# Meeting a Charged, Polar Helix Face: A Nanobody Against Dps

The target is a Dps DNA-binding ferritin-like protein from an uncultured Caudovirales phage. Dps proteins are known for shielding DNA from oxidative damage. The binder is a nanobody, a single antibody domain that reaches its target mainly through three loops, CDR1, CDR2 and CDR3.

The site poses a mixed chemical problem. Its helices carry acids (Glu89, Glu94, Asp98, Asp100) close to a base (Lys104) and polar Gln97 and Asn101, with only small greasy patches at Ala90, Ala93 and Leu96. A neighboring loop adds Gln78, Asn80, Glu82 and Lys86. A binder must satisfy polar groups and avoid clashing charges while still finding something to pack against.

Structures and binding effects here are all computed, not measured, and they may be mistaken.

Target sequence: MEQLQKAAKVAFASEFTFYLKAHFFHWNVEGINFQELHALFDTINSEVYSAIDPFAEKIRALGAYAPGSNSRFSVLSQINDETSVKPAEAMVAELLQDSDNMVKVLKRVYDMAEVAGEHGFSNFLAERMDAHRKHSWQLRATSK

Starting binder sequence: EVQLVESGGGLVQAGGSLRLSCVASGIDFSDKAMAWYRQPPGNERDWVATILGALIALADSVKGRFTVSRDNAKNTLYLQMNSLEPEDTATYYCWDYGNQIWGQGTLVTVSS

Computed backbone of the complex, before any changes:
């Protein structure tokens, strides 16, 4: 249980960091493809943000406190905290790699939740993995 | 065990050239996004370049002077730096987006 709670916090912090980065790129994207990329990054950041509250509540249901500070997220996250504004193509490449990594991070928690018999939580994690697979598909198609 | 090791830094006069290398071990970084960042003394780490397959993006401050490339057979990322200026003085880091790891960095000093 304690190891599952720790892994859940890592994935939660990573989701929040991914959300913030996608939102940051939504604010700052420029270029000939501005309209579609602005909309795509908005769709992605909004979808991930909508999962933040449910994810925190799953951690609470496991019997742990959810982390809720920038410094805690920075330590826990498996997604790099991006501070640079870069060309749109580089933003797409970065979010694509981060989305693929989120699937891996979520998979580790999913496997642990299955072993622990936490099937409600593993179902939620499977939905999160599916959401990021869709984000990765759209970002990959955009990067071609 | 995944590692990135940068090399090729050093002291160079303004107008000079250097070629940085970043050797990756424990990974196959084919079809993965890789980047160069730099950290000037006393400042934040800044993005320099990204490469993903045929996609190459460079920061405006280095366009026309820097070139990024990679050799997938050697798992090596390169940064060719030409027409170096004192403002290019920094520790240069390679970054693997897929594995979320930094190299240890290589110092470039450009004297006027």
């Amino acid at each position: 249980m304690e190891q599952l709670q720790k892994a859940a916090k890592v994935a939660f912090a990573s989701e929040f960091t991914f959300y913030l980065k996608a939102h940051f790129f939504h604010w700052n994207v420029e270029g000939i493809n501005f309209q579609e990329l602005h909309a795509l990054f908005d769709t992605i950041n909004s979808e991930v943000y909508s999962a933040i509250d449910p994810f925190a509540e799953k951690i609470r249901a496991l019997g742990a406190y959810a982390p809720g500070s920038n410094s805690r997220f920075s330590v826990l996250s498996q997604i790099n905290d991006e501070t640079s504004v870069k060309p749109a193509e580089a933003m797409v490449a970065e979010l694509l790699q981060d989305s693929d990594n989120m699937v891996k991070v979520l998979k580790r928690v999913y496997d642990m939740a299955e072993v622990a018999g936490e099937h409600g939580f593993s179902n939620f994690l499977a939905e999160r993995m599916d959401a990021h697979r869709k984000h990765s598909w759209q970002l990959r198609a955009t990067s071609k | 065990e995944v590692q990135l090791v940068e090399s090729g830094g050093g002291l160079v006069q303004a107008g000079g050239s250097l070629r940085l290398s970043c050797v990756a071990s424990g990974i196959d970084f084919s079809d993965k996004a890789m980047a160069w960042y730099r950290q000037p003394p006393g400042n934040e780490r800044d993005w320099v370049a990204t490469i993903l397959g045929a996609l190459i993006a460079l920061a405006d401050s280095v366009k026309g002077r820097f070139t990024v490339s990679r050799d997938n057979a050697k798992n090596t990322l390169y940064l060719q730096m030409n027409s170096l200026e004192p403002e290019d003085t920094a520790t240069y880091y390679c970054w693997d987006y897929g594995n979320q790891i930094w190299g240890q960095g290589t110092l470039v000093t450009v004297s006027s």

Residues are numbered sequentially along each chain, not by an antibody scheme. In the starting design, the binder's framework residues Tyr37 and Trp47 contact the target's Glu82 to Ala90 stretch, and Tyr97 in CDR3 hydrogen-bonds to Lys86 while packing on Glu94 and Gln97. This design is the first reference.

## Leucine 55 to arginine, tryptophan 95 to valine, glutamine 100 to serine

The binder bearing leucine 55 to arginine, tryptophan 95 to valine and glutamine 100 to serine is predicted to engage the target more tightly than the reference does. It becomes the new reference. In CDR2, Leu55 packed on the target's Glu89; Arg55 instead hydrogen-bonds to the backbone of Ser143 and Lys144. In CDR3, Val95 gives up most of Trp95's packing on Asn80, and Ser100 trades Gln100's broad contacts for hydrogen bonds to Asn101 and the backbone of Gln78. A charged side chain probably suits this polar edge better than leucine, but the three swaps came together and cannot be ranked.

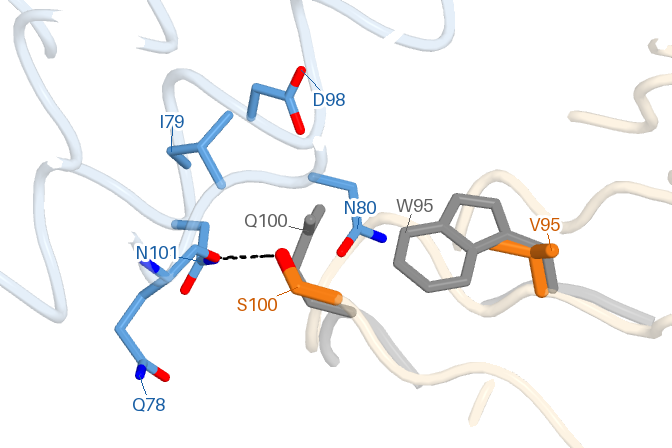
Glutamine 100 to serine and tryptophan 95 to valine near the target's Gln78, Ile79, Asn80, Asp98 and Asn101; old side chains are gray, new ones orange and target residues blue. Only one of the repeated predictions is pictured each time, with dashes for its possible hydrogen bonds; some don't hold up in repeat predictions, and the text doesn't count them.

## Arginine 55 to proline, isoleucine 56 to phenylalanine, glycine 98 to aspartate

With arginine 55 to proline, isoleucine 56 to phenylalanine and glycine 98 to aspartate, the modelled binder appears to bind the target far less tightly. The reference stays. Arg55 had been bonding to the backbone of Ser143 and Lys144, while Ile56 and Gly98 made only light contact. The model finds no trustworthy placement for the variant, so its new contacts cannot be read. Proline has no polar side chain with which to replace arginine's hydrogen bonds, which may be part of the loss.

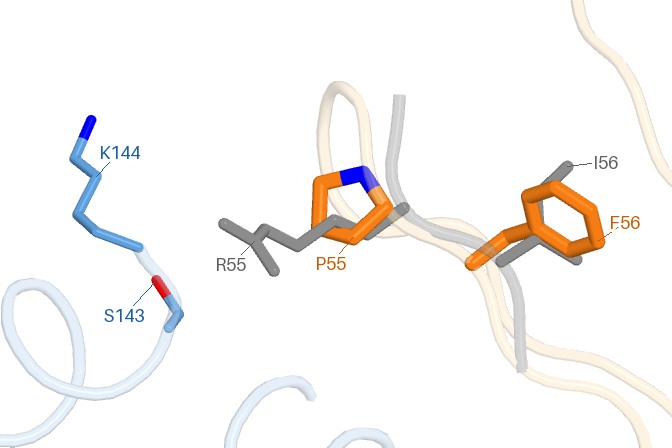
Arginine 55 to proline and isoleucine 56 to phenylalanine, laid onto the earlier design's pose, near the target's Ser143 and Lys144.

## Lysine 32 to histidine, arginine 55 to aspartate

Our model suggests that lysine 32 to histidine with arginine 55 to aspartate hardly affects recognition of the target. The reference stays. Lys32, in CDR1, sat near the target's Lys104, a pairing of like charges; His32 only grazes Gln97. Asp55 loses arginine's hydrogen bonds and merely brushes Ser143. Relief from the like charges may offset that loss, though the pair cannot prove it.

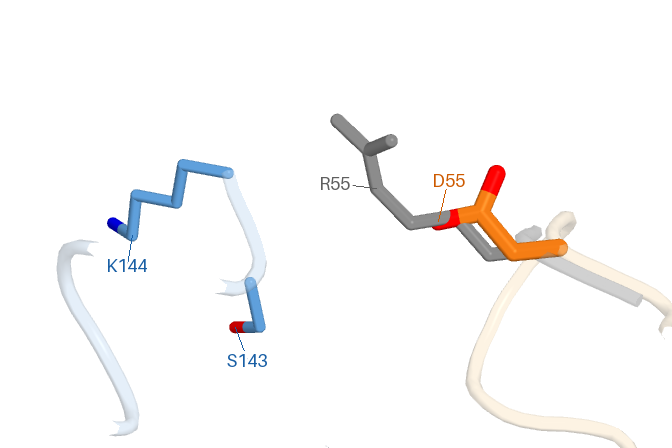
Arginine 55 to aspartate near the target's Ser143 and Lys144.

## Lysine 32 to proline, tyrosine 97 to histidine

The model suggests that lysine 32 to proline with tyrosine 97 to histidine leaves affinity for the target far lower than before. The reference stays. Tyr97 had bonded to Lys86 and packed on Glu94 and Gln97. No dependable pose emerges for the variant, so how His97 sits is unknown. Histidine is aromatic but smaller than tyrosine and lacks its hydroxyl, a plausible handicap here, although proline 32 may share the blame.

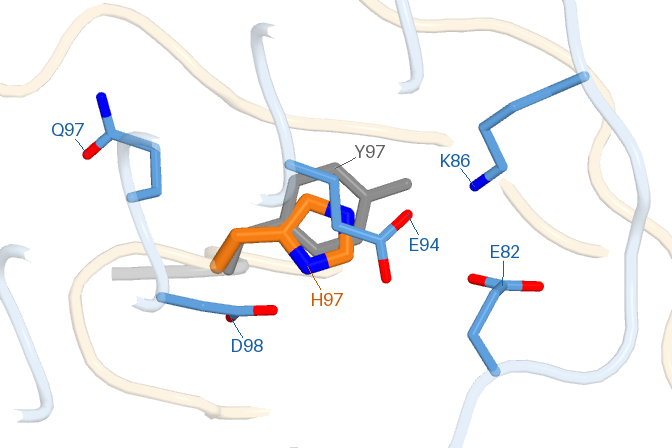
Tyrosine 97 to histidine near the target's Glu82, Lys86, Glu94, Gln97 and Asp98.

## Lysine 32 to asparagine, leucine 52 to tyrosine

Entry note: the lysine 32 to asparagine, leucine 52 to tyrosine variant of this binder is predicted to bind the target more tightly than the reference. Both swaps carry forward. Asn32 removes the positive charge near Lys104 and lightly touches Gln97. In CDR2, Leu52 packed only on Ala93; Tyr52 keeps that contact, packs on Glu89 and hydrogen-bonds to it. Tyrosine's ring and hydroxyl plausibly suit a spot where a greasy residue adjoins a polar one, but credit belongs to the pair.

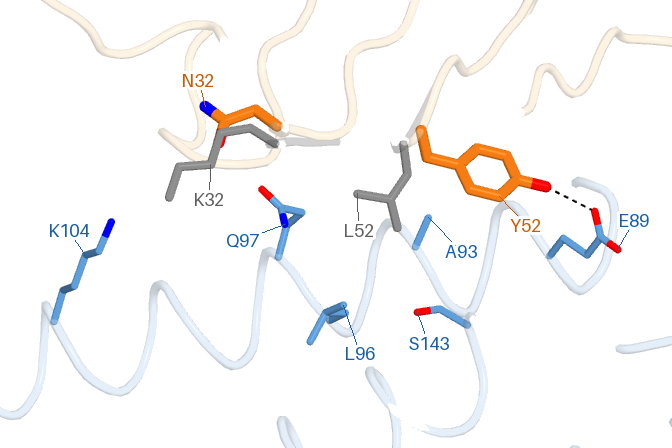
Leucine 52 to tyrosine and lysine 32 to asparagine near the target's Glu89, Ala93, Leu96, Gln97, Lys104 and Ser143.

## Tyrosine 52 to valine, tyrosine 97 to threonine

Here's what tyrosine 52 to valine with tyrosine 97 to threonine does to this binder: it is predicted to lower affinity sharply. The reference stays. Tyr52 had been serving Glu89 and Ala93, and Tyr97 had been serving Lys86, Glu94 and Gln97. The prediction offers no clear binding pose to replace them. Both new side chains are smaller and lack an aromatic ring, so lost packing is a likely contributor.

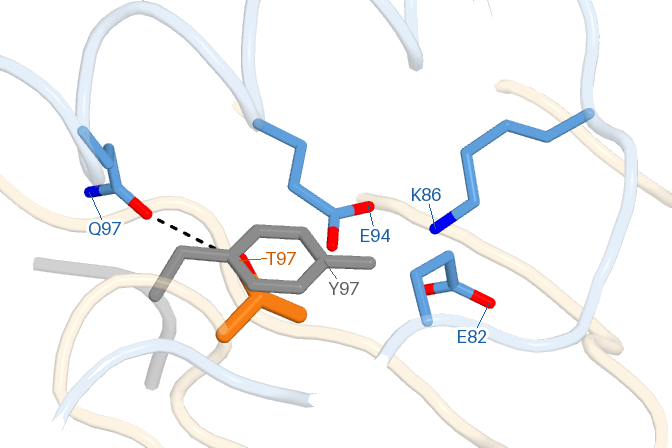
Tyrosine 97 to threonine near the target's Glu82, Lys86, Glu94 and Gln97.

## Aspartate 31 to threonine, glycine 98 to serine, asparagine 99 to serine

The binder bearing aspartate 31 to threonine, glycine 98 to serine and asparagine 99 to serine is predicted to engage the target less tightly than the reference does. The reference stays. Position 31, in CDR1, has no steady target contact before or after. In CDR3, the backbone hydrogen bonds of residues 97 and 98 to the target are lost, and Ser99 no longer touches Asn101. The loop seems to loosen, but the contacts do not show why.

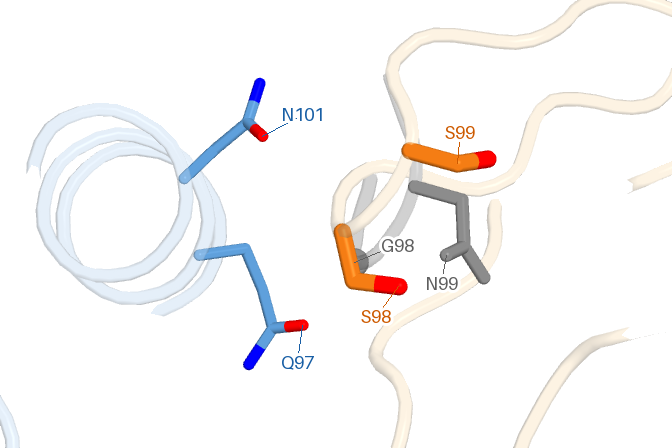
Glycine 98 to serine and asparagine 99 to serine near the target's Gln97 and Asn101.

## Arginine 55 to lysine, tyrosine 97 to threonine, isoleucine 101 to arginine

With arginine 55 to lysine, tyrosine 97 to threonine and isoleucine 101 to arginine, the modelled binder appears to bind the target far less tightly. The reference stays. Lys55 keeps the positive charge but loses the hydrogen bond to Ser143's backbone. Thr97 only skims Gln97 and Asp98, losing Lys86 and Glu94, and Arg101 gains little. Threonine is probably too small to replace tyrosine's reach, though three swaps share the result.

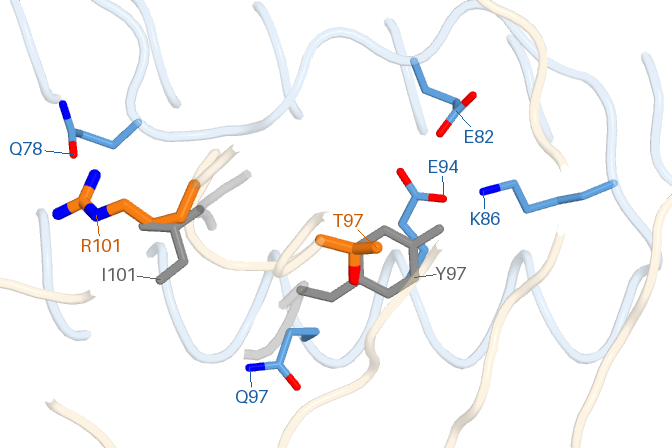
Tyrosine 97 to threonine and isoleucine 101 to arginine near the target's Gln78, Glu82, Lys86, Glu94 and Gln97.

## Glycine 98 to serine, asparagine 99 to serine

Our model suggests that glycine 98 to serine with asparagine 99 to serine leaves recognition of the target about the same. The reference stays. Residue 98 keeps its backbone hydrogen bonds to Gln97 and Asn101, and Ser99 still lightly touches Asn101. These swaps also appeared alongside aspartate 31 to threonine, so that earlier predicted loss seems to depend on the change at 31, despite its lack of direct contact.

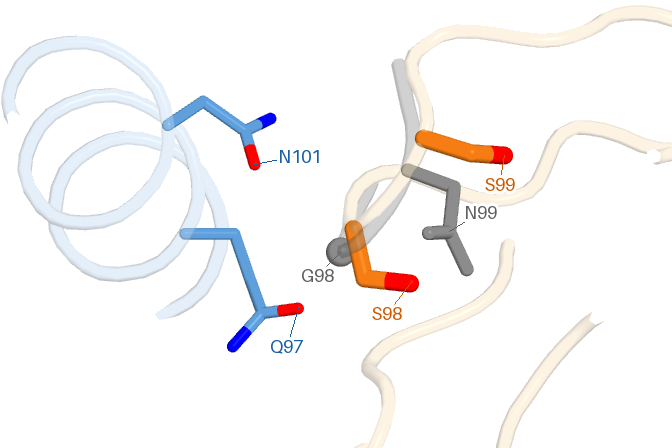
Glycine 98 to serine and asparagine 99 to serine, without a change at position 31, near the target's Gln97 and Asn101.

## Tyrosine 97 to lysine, asparagine 99 to tyrosine

The model suggests that tyrosine 97 to lysine with asparagine 99 to tyrosine leaves affinity for the target far lower than before. The reference stays. Tyr97's contacts with Lys86, Glu94, Gln97 and Asn101 have no readable successor, because the predicted pose is unreliable. Lysine gives up the aromatic ring and brings a positive charge toward the target's Lys86, a likely penalty; the effect of Tyr99 remains unseparated.

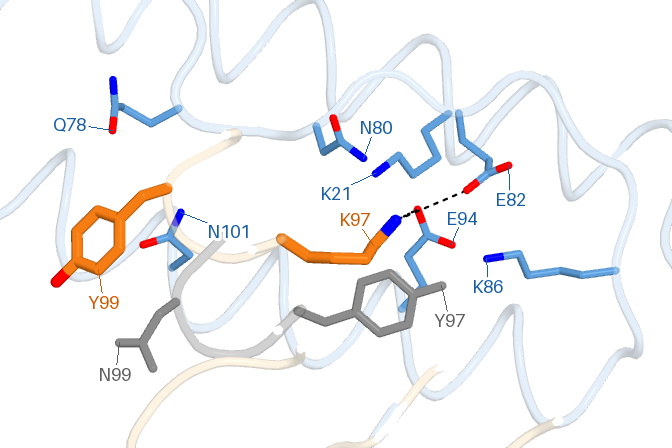
Tyrosine 97 to lysine and asparagine 99 to tyrosine near the target's Lys21, Gln78, Asn80, Glu82, Lys86, Glu94 and Asn101.

## Tyrosine 97 to aspartate, serine 100 to threonine

Entry note: the tyrosine 97 to aspartate, serine 100 to threonine variant of this binder is predicted to bind the target far less tightly than the reference. The reference stays. Ser100 had bonded to Asn101 and Gln78's backbone, beside Tyr97's wider contacts. The variant's own contacts are too uncertain to describe. Aspartate could attract Lys86, but it lacks tyrosine's ring and would sit near the like-charged Glu94.

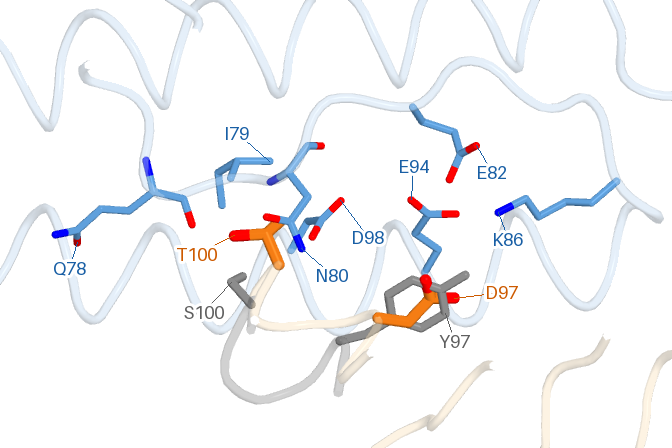
Tyrosine 97 to aspartate and serine 100 to threonine, laid onto the earlier design's pose, near the target's Gln78, Ile79, Asn80, Glu82, Lys86, Glu94 and Asp98.

## Glycine 98 to tyrosine, isoleucine 101 to valine

Here's what glycine 98 to tyrosine with isoleucine 101 to valine does to this binder: it is predicted to raise affinity. Both swaps enter the reference. Gly98 offered only backbone hydrogen bonds; Tyr98 packs across Gln97, Asp100, Asn101 and Lys104, with backbone hydrogen bonds to the last two. Asn99 now hydrogen-bonds to Lys104, and Ser100 to Asn80. Val101 makes no steady contact. The large aromatic surface is the likelier benefit, though the swaps were not tested apart.

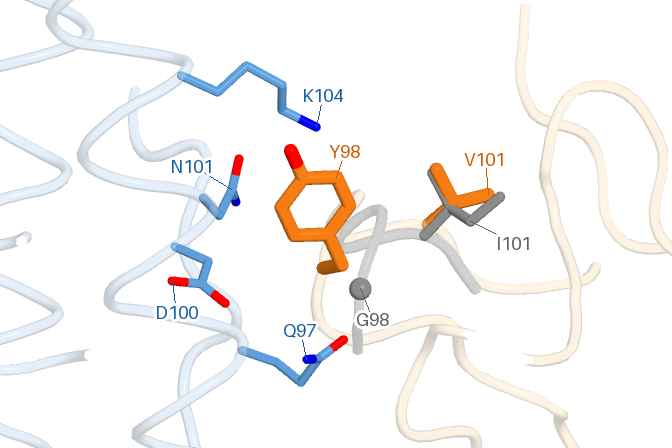
Glycine 98 to tyrosine and isoleucine 101 to valine near the target's Gln97, Asp100, Asn101 and Lys104.

## Tyrosine 97 to lysine, tyrosine 98 to serine

The binder bearing tyrosine 97 to lysine and tyrosine 98 to serine is predicted to engage the target far less tightly than the reference does. The reference stays. Two neighboring aromatic side chains disappear at once, one serving Lys86, Glu94 and Gln97, the other the surface from Gln97 to Lys104. The variant's placement is not credible enough to read, but the loss of so much aromatic surface is a reasonable suspect.

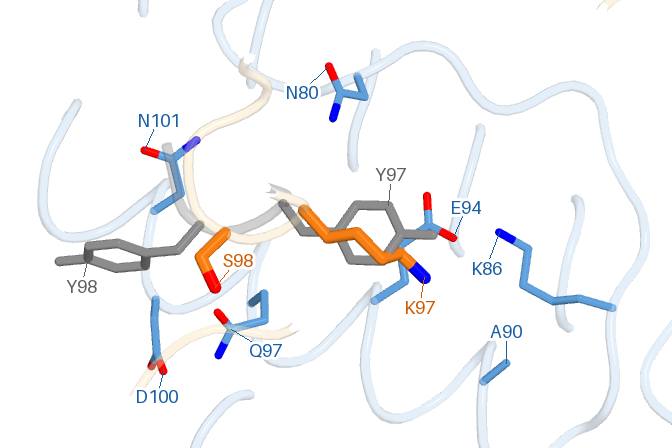
Tyrosine 97 to lysine and tyrosine 98 to serine, laid onto the earlier design's pose, near the target's Asn80, Lys86, Ala90, Glu94, Gln97, Asp100 and Asn101.

## Alanine 33 to tyrosine, alanine 57 to asparagine

With alanine 33 to tyrosine and alanine 57 to asparagine, the modelled binder appears to bind the target far less tightly. The reference stays. Ala33, in CDR1, packs on Gln97 and bonds to it through its backbone; Ala57, in CDR2, only grazes Glu89 and Ala90. No firm pose is predicted for the variant. Tyrosine is much larger than alanine and may crowd this close contact, though Asn57 could also matter.

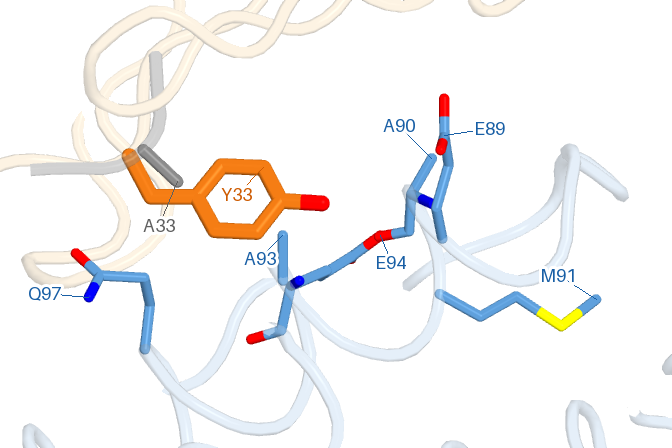
Alanine 33 to tyrosine, laid onto the earlier design's pose, near the target's Glu89, Ala90, Met91, Ala93, Glu94 and Gln97.

## Asparagine 99 to aspartate, serine 100 to glutamine

Our model suggests that asparagine 99 to aspartate with serine 100 to glutamine hinders recognition of the target. The reference stays. Asp99 loses the hydrogen bond to Lys104, even though their opposite charges should attract. Gln100 gains contacts with Ile79, Asn80 and Asp98, but Tyr98 loses its hold on Lys104 and the framework's Trp102 loses a hydrogen bond to Asn80. The larger glutamine may disturb its neighbors; the pair leaves this open.

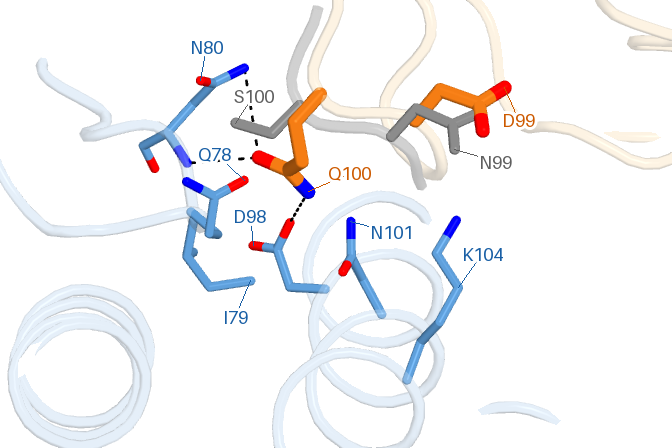
Serine 100 to glutamine and asparagine 99 to aspartate near the target's Gln78, Ile79, Asn80, Asp98, Asn101 and Lys104.

## Tyrosine 52 to glutamine, tyrosine 98 to arginine

The model suggests that tyrosine 52 to glutamine with tyrosine 98 to arginine leaves affinity for the target far lower than before. The reference stays. In the reference, Tyr52 packs on Ala93 and Leu96, while Tyr98 covers Gln97 through Lys104. The variant has no pose worth interpreting. Glutamine is a poorer match for greasy neighbors, and arginine brings a like charge toward Lys104; either could contribute.

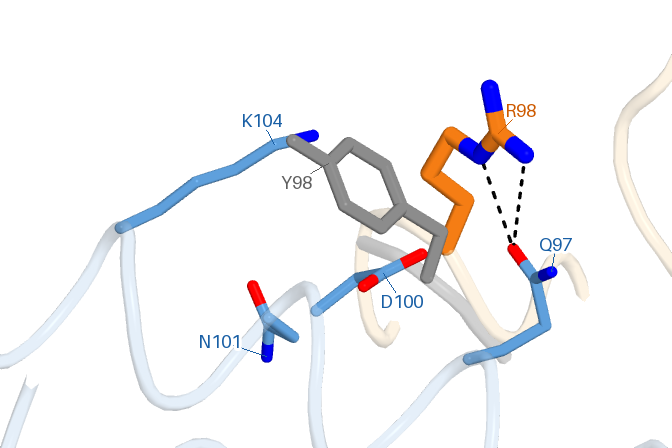
Tyrosine 98 to arginine near the target's Gln97, Asp100, Asn101 and Lys104.

## Asparagine 32 to arginine, serine 100 to arginine

Entry note: the asparagine 32 to arginine, serine 100 to arginine variant of this binder is predicted to bind the target far less tightly than the reference. The reference stays. Arg100 actually gains contacts, packing along Ser77 to Asn80, while Arg32 still just touches Gln97. Elsewhere, Tyr52 loses Leu96 and Tyr98 loses Gln97. Those losses alone do not clearly explain so large a drop, but they show that added contacts need not mean better predicted binding.

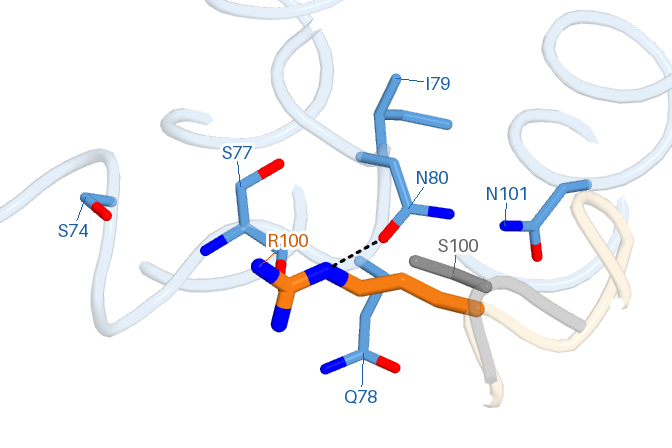
Serine 100 to arginine near the target's Ser74, Ser77, Gln78, Ile79, Asn80 and Asn101.

## Alanine 33 to serine, valine 95 to glutamine

Here's what alanine 33 to serine with valine 95 to glutamine does to this binder: it is predicted to lower affinity sharply. The reference stays. Ala33 packs on Gln97, and Val95 barely reaches Asn80. Both swaps add polarity, yet without a reliable pose the contacts cannot say which one hurts, or how.

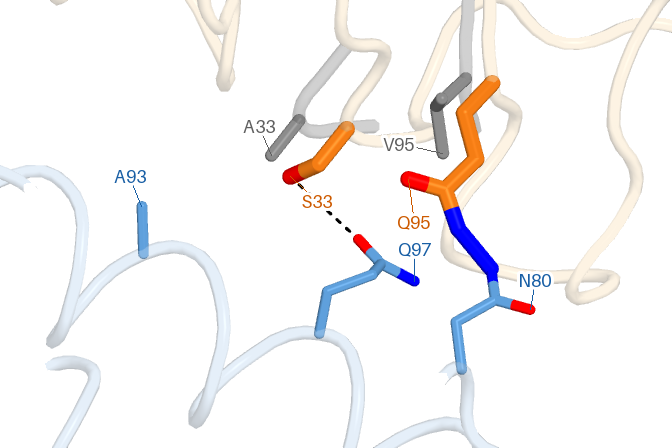
Alanine 33 to serine and valine 95 to glutamine near the target's Asn80, Ala93 and Gln97.

## The best design

The best design is the reference that gained Tyr98 and Val101. It also carries Asn32, Tyr52, Arg55, Val95 and Ser100, and is predicted to bind far more tightly than the starting design.

Final binder sequence: EVQLVESGGGLVQAGGSLRLSCVASGIDFSDNAMAWYRQPPGNERDWVATIYGARIALADSVKGRFTVSRDNAKNTLYLQMNSLEPEDTATYYCVDYYNSVWGQGTLVTVSS

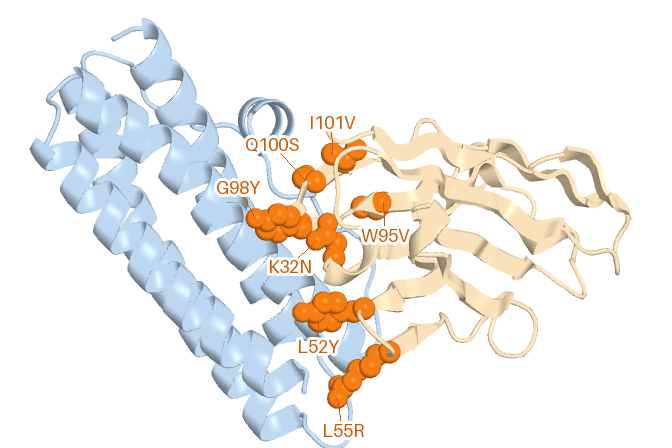
The whole final complex, with the target pale blue, the binder pale orange and the side chains that differ from the start shown as orange spheres.

## What this target wants from a binder

The predictions favor aromatic side chains at the center of the interface. Tyr97 looks most demanding: histidine, threonine, lysine and aspartate all accompany large predicted losses, and none combines tyrosine's broad ring with its hydroxyl. Each came with another swap, however, so the evidence is consistent rather than isolated. Tyr98 suits the surface from Gln97 to Lys104, and Tyr52 suits the patch around Ala93. Framework residues Tyr37 and Trp47 contact the target in the final model too, but were never varied.

Around these tyrosines, the predictions favor modest side chains. Position 33 appears to want alanine, and position 100 serine; larger residues at 100 can gain contacts and still accompany weaker predicted binding. Asn99 is useful beside Tyr98, where it bonds to Lys104, though serine was tolerated there before Tyr98 arrived. At position 32, a neutral polar residue seems preferable to a positive charge near Lys104. Arg55 reaches the backbone of Ser143 and Lys144, but its value is less certain, since aspartate with histidine 32 fared about as well.

What to avoid, then, is trading away the central tyrosines, adding positive charge near Lys86 or Lys104, and crowding position 33. Asp31 also deserves caution: changing it appears costly even though it makes no steady contact, a reminder that a contact map does not explain everything.